# Design review: a minibinder for a bacterial DUF192 domain-containing protein

Target, a bacterial DUF192 domain-containing protein: MPVALLLSLLVLAGTVQADEPLRLRLDGHELHAEYAQTVARRERGLMGRSELAADSGMLFRFDEVRRHCLWMKDTPLPLSAAFFDEDGVLVDVLDLEPFNTEIRCSKRPARYALEMNQGWFAERQIGRDARLEGIPQE

Starting binder: DDDDDYDTKVFTVTGAEGQYDEARSQIVSQMRDELDDDDIEAEENEEGTVLKIRHDGELYIFELQ

All structures here are predicted, and every binding outcome is computed from them rather than measured.

## Round 1

With proline in place of Glu63 and leucine in place of Gln65 in the binder's third strand, computed binding goes down sharply. Leu65 rests against target Glu43, but Pro63 gives up the salt bridge to target Arg66. Proline also lacks a backbone NH and may distort the strand. The starting design remains the template, the best design so far and the basis for the next mutations.

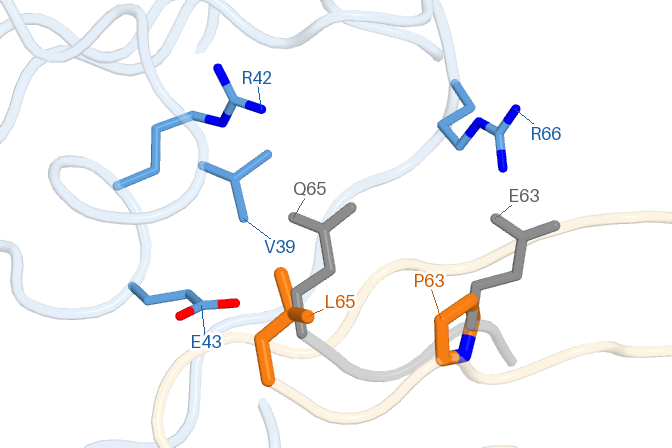
Proline in place of Glu63 and leucine in place of Gln65 near target Glu43 and Arg66, with old side chains gray, new ones orange and target residues blue. The close-ups each come from a single predicted structure, whose polar contacts are dashed; the description keeps to bonds found in a majority of the models.

## Round 2

Tyrosine in place of Val13, with aspartate in place of Ala23, is predicted to be severely damaging. In the template, Val13 on the first strand touches target Cys69 and Ile103, while Ala23 on the helix meets target Trp71. The variant cannot be placed reliably, so crowding by the ring and burial of a charge are only plausible explanations. Neither mutation is kept.

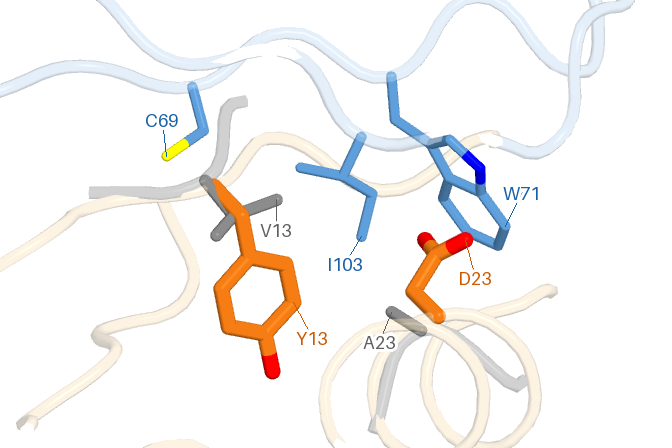
Tyrosine in place of Val13 and aspartate in place of Ala23, overlaid on the template's pose beside target Cys69, Trp71 and Ile103.

## Round 3

The binder takes alanine in place of Gly15, lysine in place of Ala16 and aspartate in place of Gln19, and computed binding goes up. In the loop before the helix, Ala15 settles against target Trp71, which glycine only grazes, and Lys16 reaches target Met47 and forms a salt bridge with target Asp74. On the helix, Asp19 trades hydrogen bonds to target Lys73 and Asp74 for a salt bridge with that lysine, though it sits near the like charge of Asp74.

Binder Glu17 no longer presses on target Glu43, another like charge, while binder Thr14 loses its backbone hydrogen bond to target Trp71. Better packing and charge pairing probably outweigh the costs. All three mutations enter the template and share the credit.

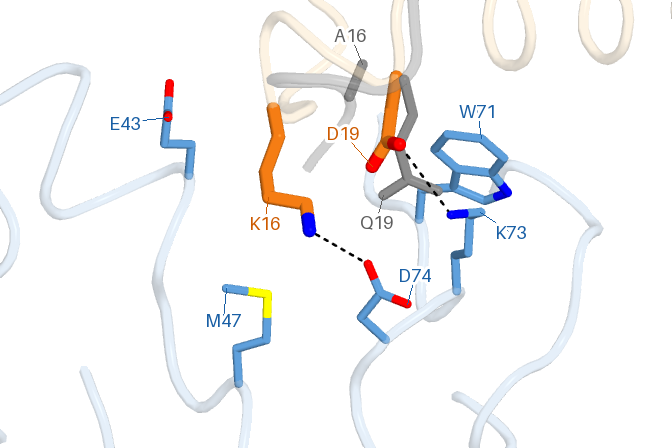
Lysine in place of Ala16 and aspartate in place of Gln19, with target Met47, Trp71, Lys73 and Asp74.

## Round 4

Arginine in place of Phe11 and alanine in place of Val13 send computed binding far down. The template's Phe11 lies across target Arg67, Cys69 and Cys105, and its Val13 also covers that Cys69. No dependable bound arrangement emerges, but stripping nonpolar surface from the strand and adding a positive charge beside an arginine are both likely liabilities. The template stands.

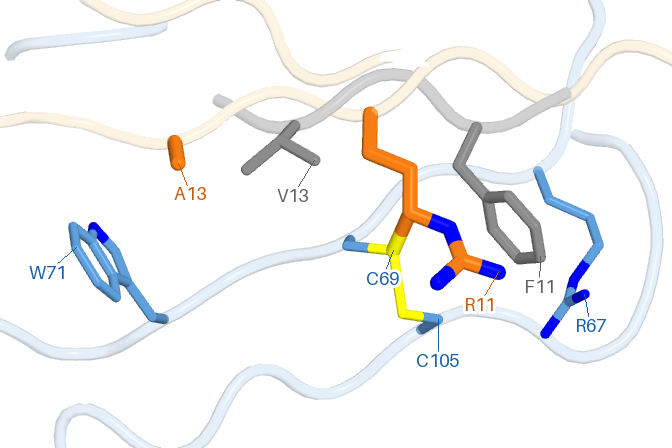
Arginine in place of Phe11 and alanine in place of Val13, with target Arg67, Cys69 and Cys105.

## Round 5

Together, arginine in place of Gln26, glutamate in place of Asp33 and serine in place of Thr49 are predicted to be damaging. On the helix, Arg26 still hydrogen-bonds to target Thr101, but leans on target Trp71 instead of Ile103. Binder Lys16 loses its salt bridge, and binder Asp19 comes off the tryptophan. Positions 33 and 49 have no lasting contact with the target before or after, yet could act through the fold, so the cause stays open. The set is dropped.

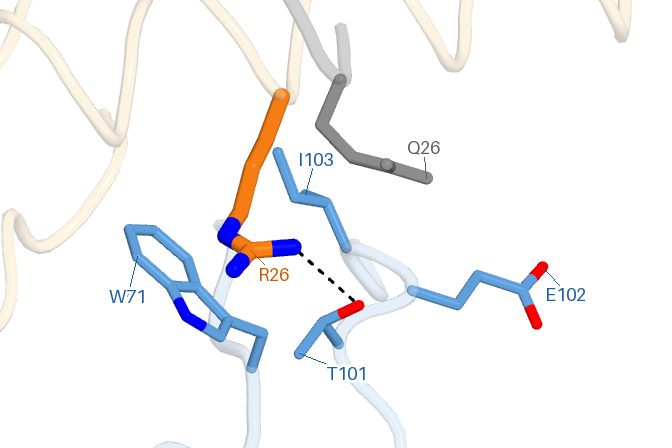
Arginine in place of Gln26, with target Trp71, Thr101 and Ile103.

## Round 6

With glutamine in place of Glu22 and valine in place of Ile27, both on the helix, computed binding goes down steeply. Gln22 retains the packing against target Trp71 and Lys73 but turns the salt bridge to that lysine into a hydrogen bond. The shorter Val27 scarcely reaches target Ile103. Binder Lys16 also loses its salt bridge, and binder Gln26 its bond to the backbone of target Thr101. These losses may add up, and the template is unchanged.

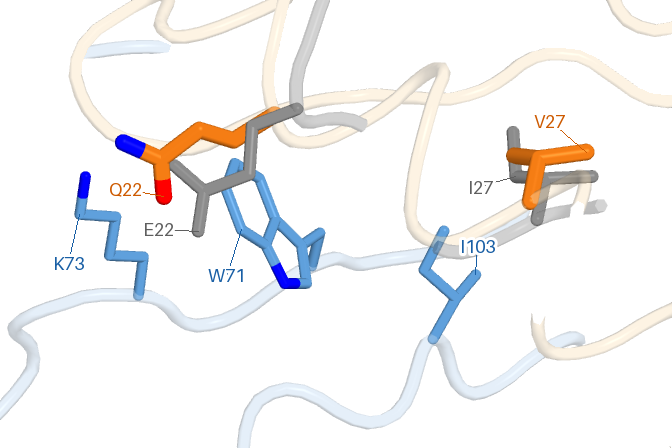
Glutamine in place of Glu22 and valine in place of Ile27, with target Trp71, Lys73 and Ile103.

## Round 7

Alanine in place of both Val10 and Ile27 is predicted to be highly damaging. In the template, Val10 on the first strand lies against target Arg66, and Ile27 against target Ile103. A methyl group is probably too short for these contacts or for supporting the fold, although the modelled complex is too uncertain to tell. Both original residues stay.

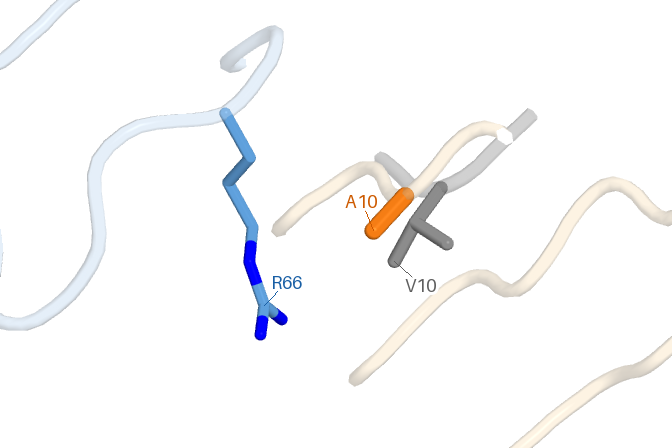
Alanine in place of Val10, with target Arg66.

## Round 8

Phenylalanine in place of Lys9 and tyrosine in place of Val10 bring computed binding down by a wide margin. The template's Lys9 only brushes target Arg67, whereas its Val10 sits against target Arg66. Adjacent aromatic rings might disturb how the strand docks, but there is no trustworthy pose to confirm this. The pair is discarded.

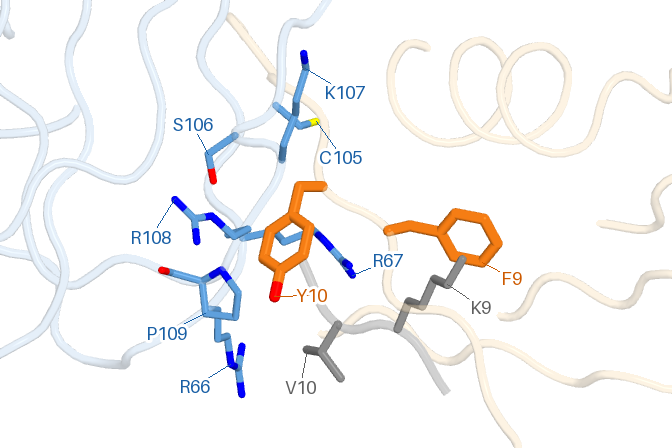
Phenylalanine in place of Lys9 and tyrosine in place of Val10, overlaid on the template's pose near target Arg66, Arg67 and Cys105 through Pro109.

## Round 9

Proline in place of Ala15, combined with aspartate in place of Glu22, is predicted to be very damaging. Pro15 contacts target Glu43 instead of Trp71. The shorter Asp22 keeps the salt bridge to target Lys73 but no longer nestles against that lysine or the tryptophan. Binder Lys16 and Asp19 both lose their salt bridges, which suggests a shift of the loop and the start of the helix. Neither mutation carries forward.

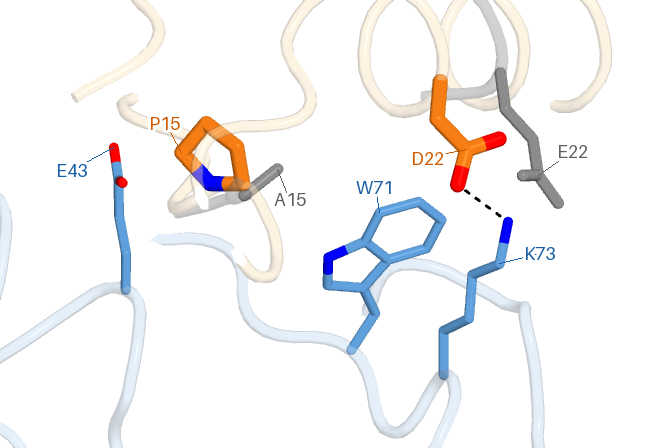
Proline in place of Ala15 and aspartate in place of Glu22, with target Glu43, Trp71 and Lys73.

## Round 10

When the binder has tyrosine in place of Lys16 and methionine in place of Asp19, computed binding goes down markedly. Tyr16 touches target Glu43, Met47 and Lys73, and hydrogen-bonds to target Thr75 and the Lys73 backbone. Met19 lies against target Trp71 and Lys73. The salt bridges from both binder positions disappear, and the new contacts apparently do not compensate on this charged surface. The template holds.

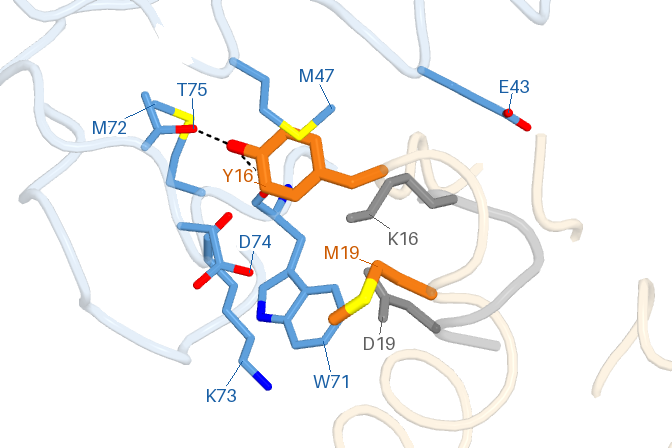
Tyrosine in place of Lys16 and methionine in place of Asp19, with target Met47, Trp71, Lys73, Asp74 and Thr75.

## Round 11

Proline in place of Glu17 and arginine in place of Gln26 are predicted to be advantageous. Arg26 again lies against target Trp71 and hydrogen-bonds to target Thr101, while binder Asp19 gains packing against target Lys73. Pro17, like the glutamate, hardly meets target Glu43, but it may steady the first turn of the helix, and it removes a negative charge near an acidic patch.

The same arginine appears in round 5, so the accompanying mutations seem to decide the difference. Both changes join the template.

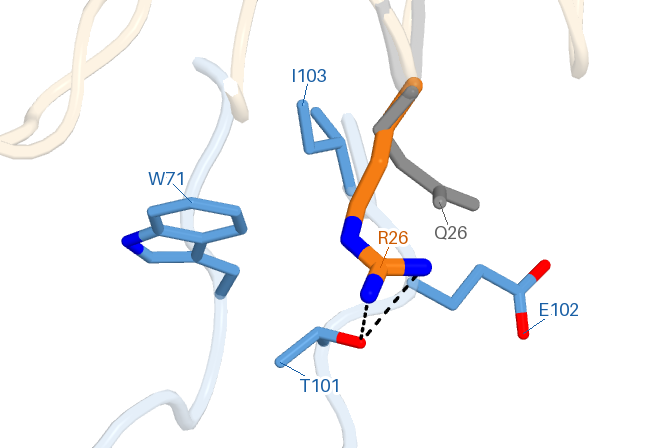
Arginine in place of Gln26, beside target Trp71, Thr101, Glu102 and Ile103.

## Round 12

With asparagine in place of Ala15 and leucine in place of Arg26, computed binding goes far down. Asn15 makes only glancing contact with target Trp71. Leu26 preserves the packing against target Trp71 and Thr101, but its side chain cannot hydrogen-bond. Binder Lys16 leaves target Met47, and binder Asp19 loses packing against target Trp71 and Lys73, suggesting a looser fit around the loop. The variant is set aside.

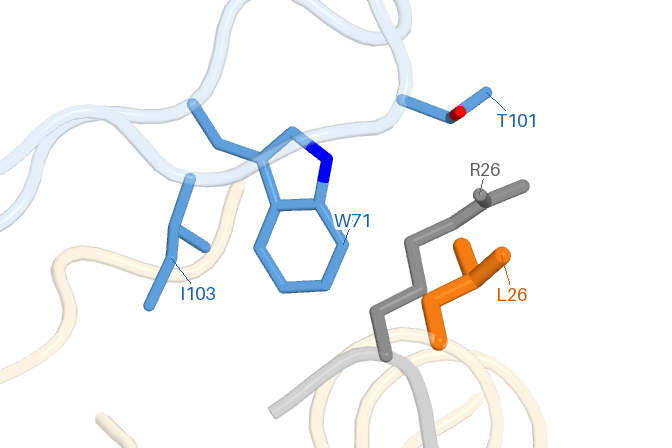
Leucine in place of Arg26, with target Trp71, Thr101 and Ile103.

## Round 13

Histidine in place of both Val13 and Arg26 is predicted to be tolerated, with little net change. His13 hydrogen-bonds to the backbone of target Cys69 and extends its packing to target Leu70 and Trp71. His26 keeps a hydrogen bond to target Thr101 and also touches target Ile103. The cost of burying polar rings, or the lost salt bridge between binder Asp19 and target Lys73, may offset these gains. The template keeps Val13 and Arg26.

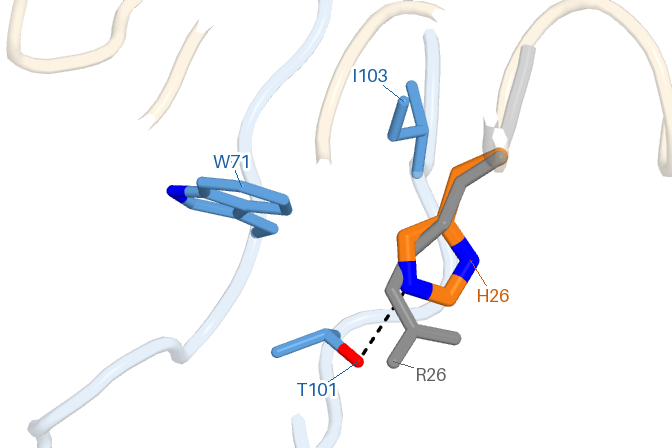
Histidine in place of Arg26, with target Trp71, Thr101 and Ile103.

## Round 14

Given phenylalanine in place of Lys9 and glutamate in place of Gly18, computed binding goes up. Neither position holds a contact with the target before or after. Binder Lys16 gains packing against target Glu43, and binder Asp19 loses its salt bridge to target Lys73, so the contacts do not explain the gain. Glutamate may stabilize the helix better than glycine does.

Both mutations enter the template. The acceptance of Phe9 points to Tyr10 as the likelier problem in round 8, although the templates differ.

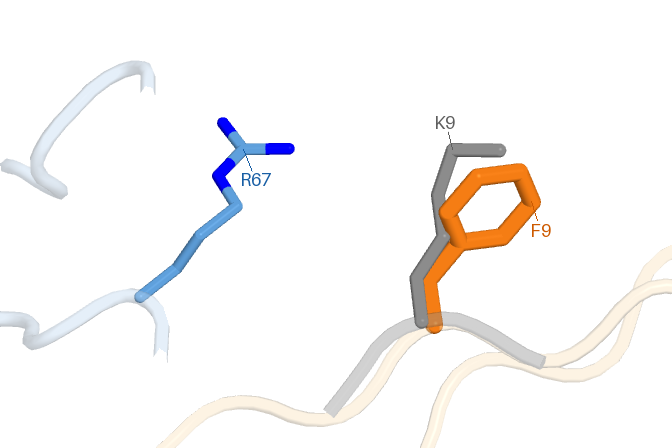
Phenylalanine in place of Lys9, with target Arg67.

## Round 15

Glutamate in place of Phe11 and leucine in place of Thr12 are predicted to be damaging. Glu11 gains a salt bridge with target Arg67 but loses contact with target Cys105. Leu12 preserves the backbone pairing with target Arg67 and Cys69 and touches target Glu64, Arg66 and His68, but forfeits threonine's hydrogen bond to that Arg66. The ring, the hydroxyl or both appear to be worth more than their replacements, and the template retains them.

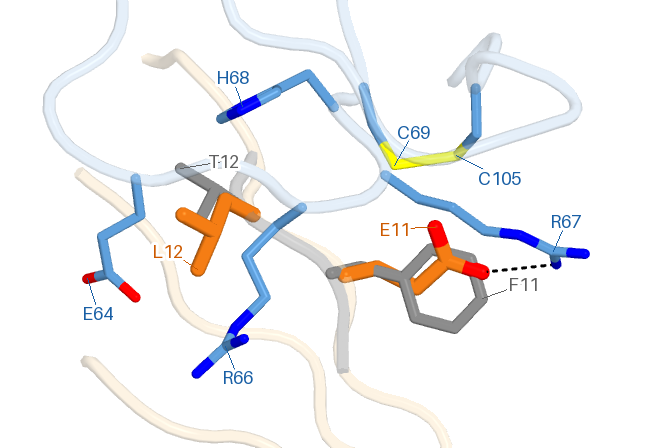
Glutamate in place of Phe11 and leucine in place of Thr12, with target Arg66, Arg67, His68, Cys69 and Cys105.

## Round 16

Tyrosine in place of Glu22 and lysine in place of Arg26 leave computed binding about level. Tyr22 gives up the salt bridge to target Lys73 but spreads over target Trp71, Lys73 and Thr101, hydrogen-bonding to the threonine. Lys26 exchanges a hydrogen bond to that threonine's backbone for packing against it and target Ile103. Binder Asp19 regains its salt bridge to target Lys73, so the polar contacts seem simply to be redistributed. The template does not change.

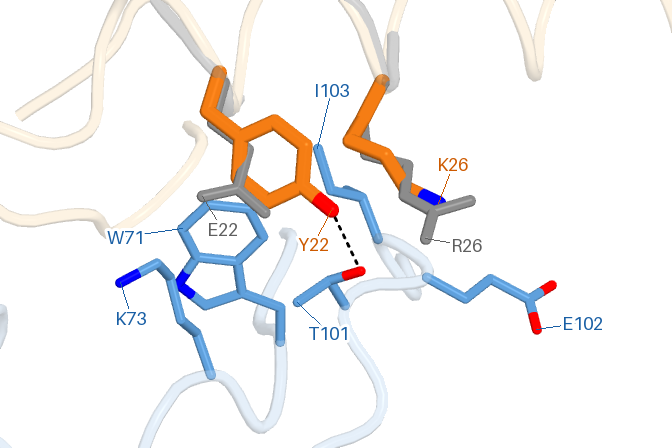
Tyrosine in place of Glu22 and lysine in place of Arg26, with target Trp71, Lys73, Thr101 and Ile103.

## Round 17

With serine in place of Thr14, aspartate in place of Glu22 and valine in place of Gln65, computed binding goes down. Ser14 keeps the backbone bond to target Cys69 but, lacking threonine's methyl group, loses contact with target Arg42. Asp22 maintains the contacts with target Trp71 and Lys73, while Val65 loses glutamine's faint contacts at the binder's end. Binder Lys16 and Asp19 regain salt bridges, so the lost packing may outweigh the added charge pairs. None of the three mutations is kept.

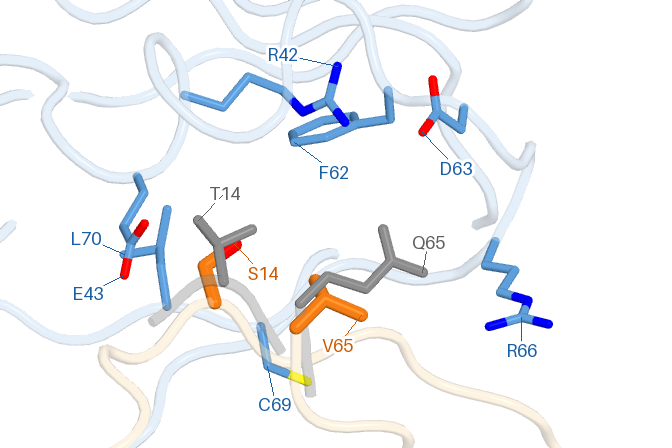
Serine in place of Thr14 and valine in place of Gln65, with target Arg42, Glu43, Arg66 and Cys69.

## The final design and what the target wants

The best design is the template from round 14, whose predicted binding is far better than the starting binder's and whose interface is modelled with confidence. Its new residues are Phe9, Ala15, Lys16, Pro17, Glu18, Asp19 and Arg26.

Final binder: DDDDDYDTFVFTVTAKPEDYDEARSRIVSQMRDELDDDDIEAEENEEGTVLKIRHDGELYIFELQ

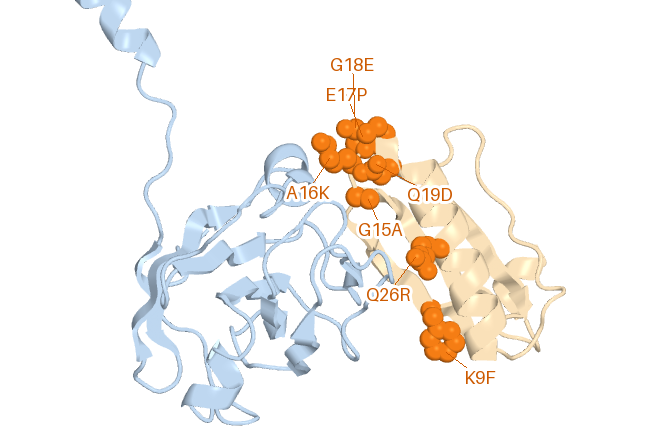
The whole final complex, with the target pale blue, the binder pale orange and side chains that differ from the start as orange spheres.

The predictions favor a binder strand that pairs its backbone with target Arg67 and Cys69. Along it they favor a compact branched residue at position 10 against target Arg66, an aromatic ring at 11 over target Cys69 and Cys105, and threonines at 12 and 14 for target Arg66 and Arg42. Valine suits position 13, where histidine is also tolerated alongside His26.

Around target Trp71, the preferred binder has alanines at 15 and 23, with Lys16 and Asp19 facing the charged surface nearby. Position 22 does best with enough reach to meet target Trp71 and Lys73, as glutamate does, or tyrosine when paired with Lys26. Farther along the helix, the predictions favor a hydrogen-bond donor at 26 near target Thr101, isoleucine at 27, and Gln30 bonded to the backbone of target Ile103, although position 30 is never varied. Binder Glu63 supplies a salt bridge to target Arg66, while any benefit from binder Phe9, Pro17 and Glu18 is probably indirect.

Because every round combines mutations, the warnings apply to those combinations. The predictions disfavor sets that trim binder positions 10, 13, 14, 22 or 27, put a charge at 11 or 23, put tyrosine at 10, 13 or 16, replace Ala15 with proline or asparagine, or put proline at 63. They favor preserving the close packing of strand and helix over trading it for extra salt bridges.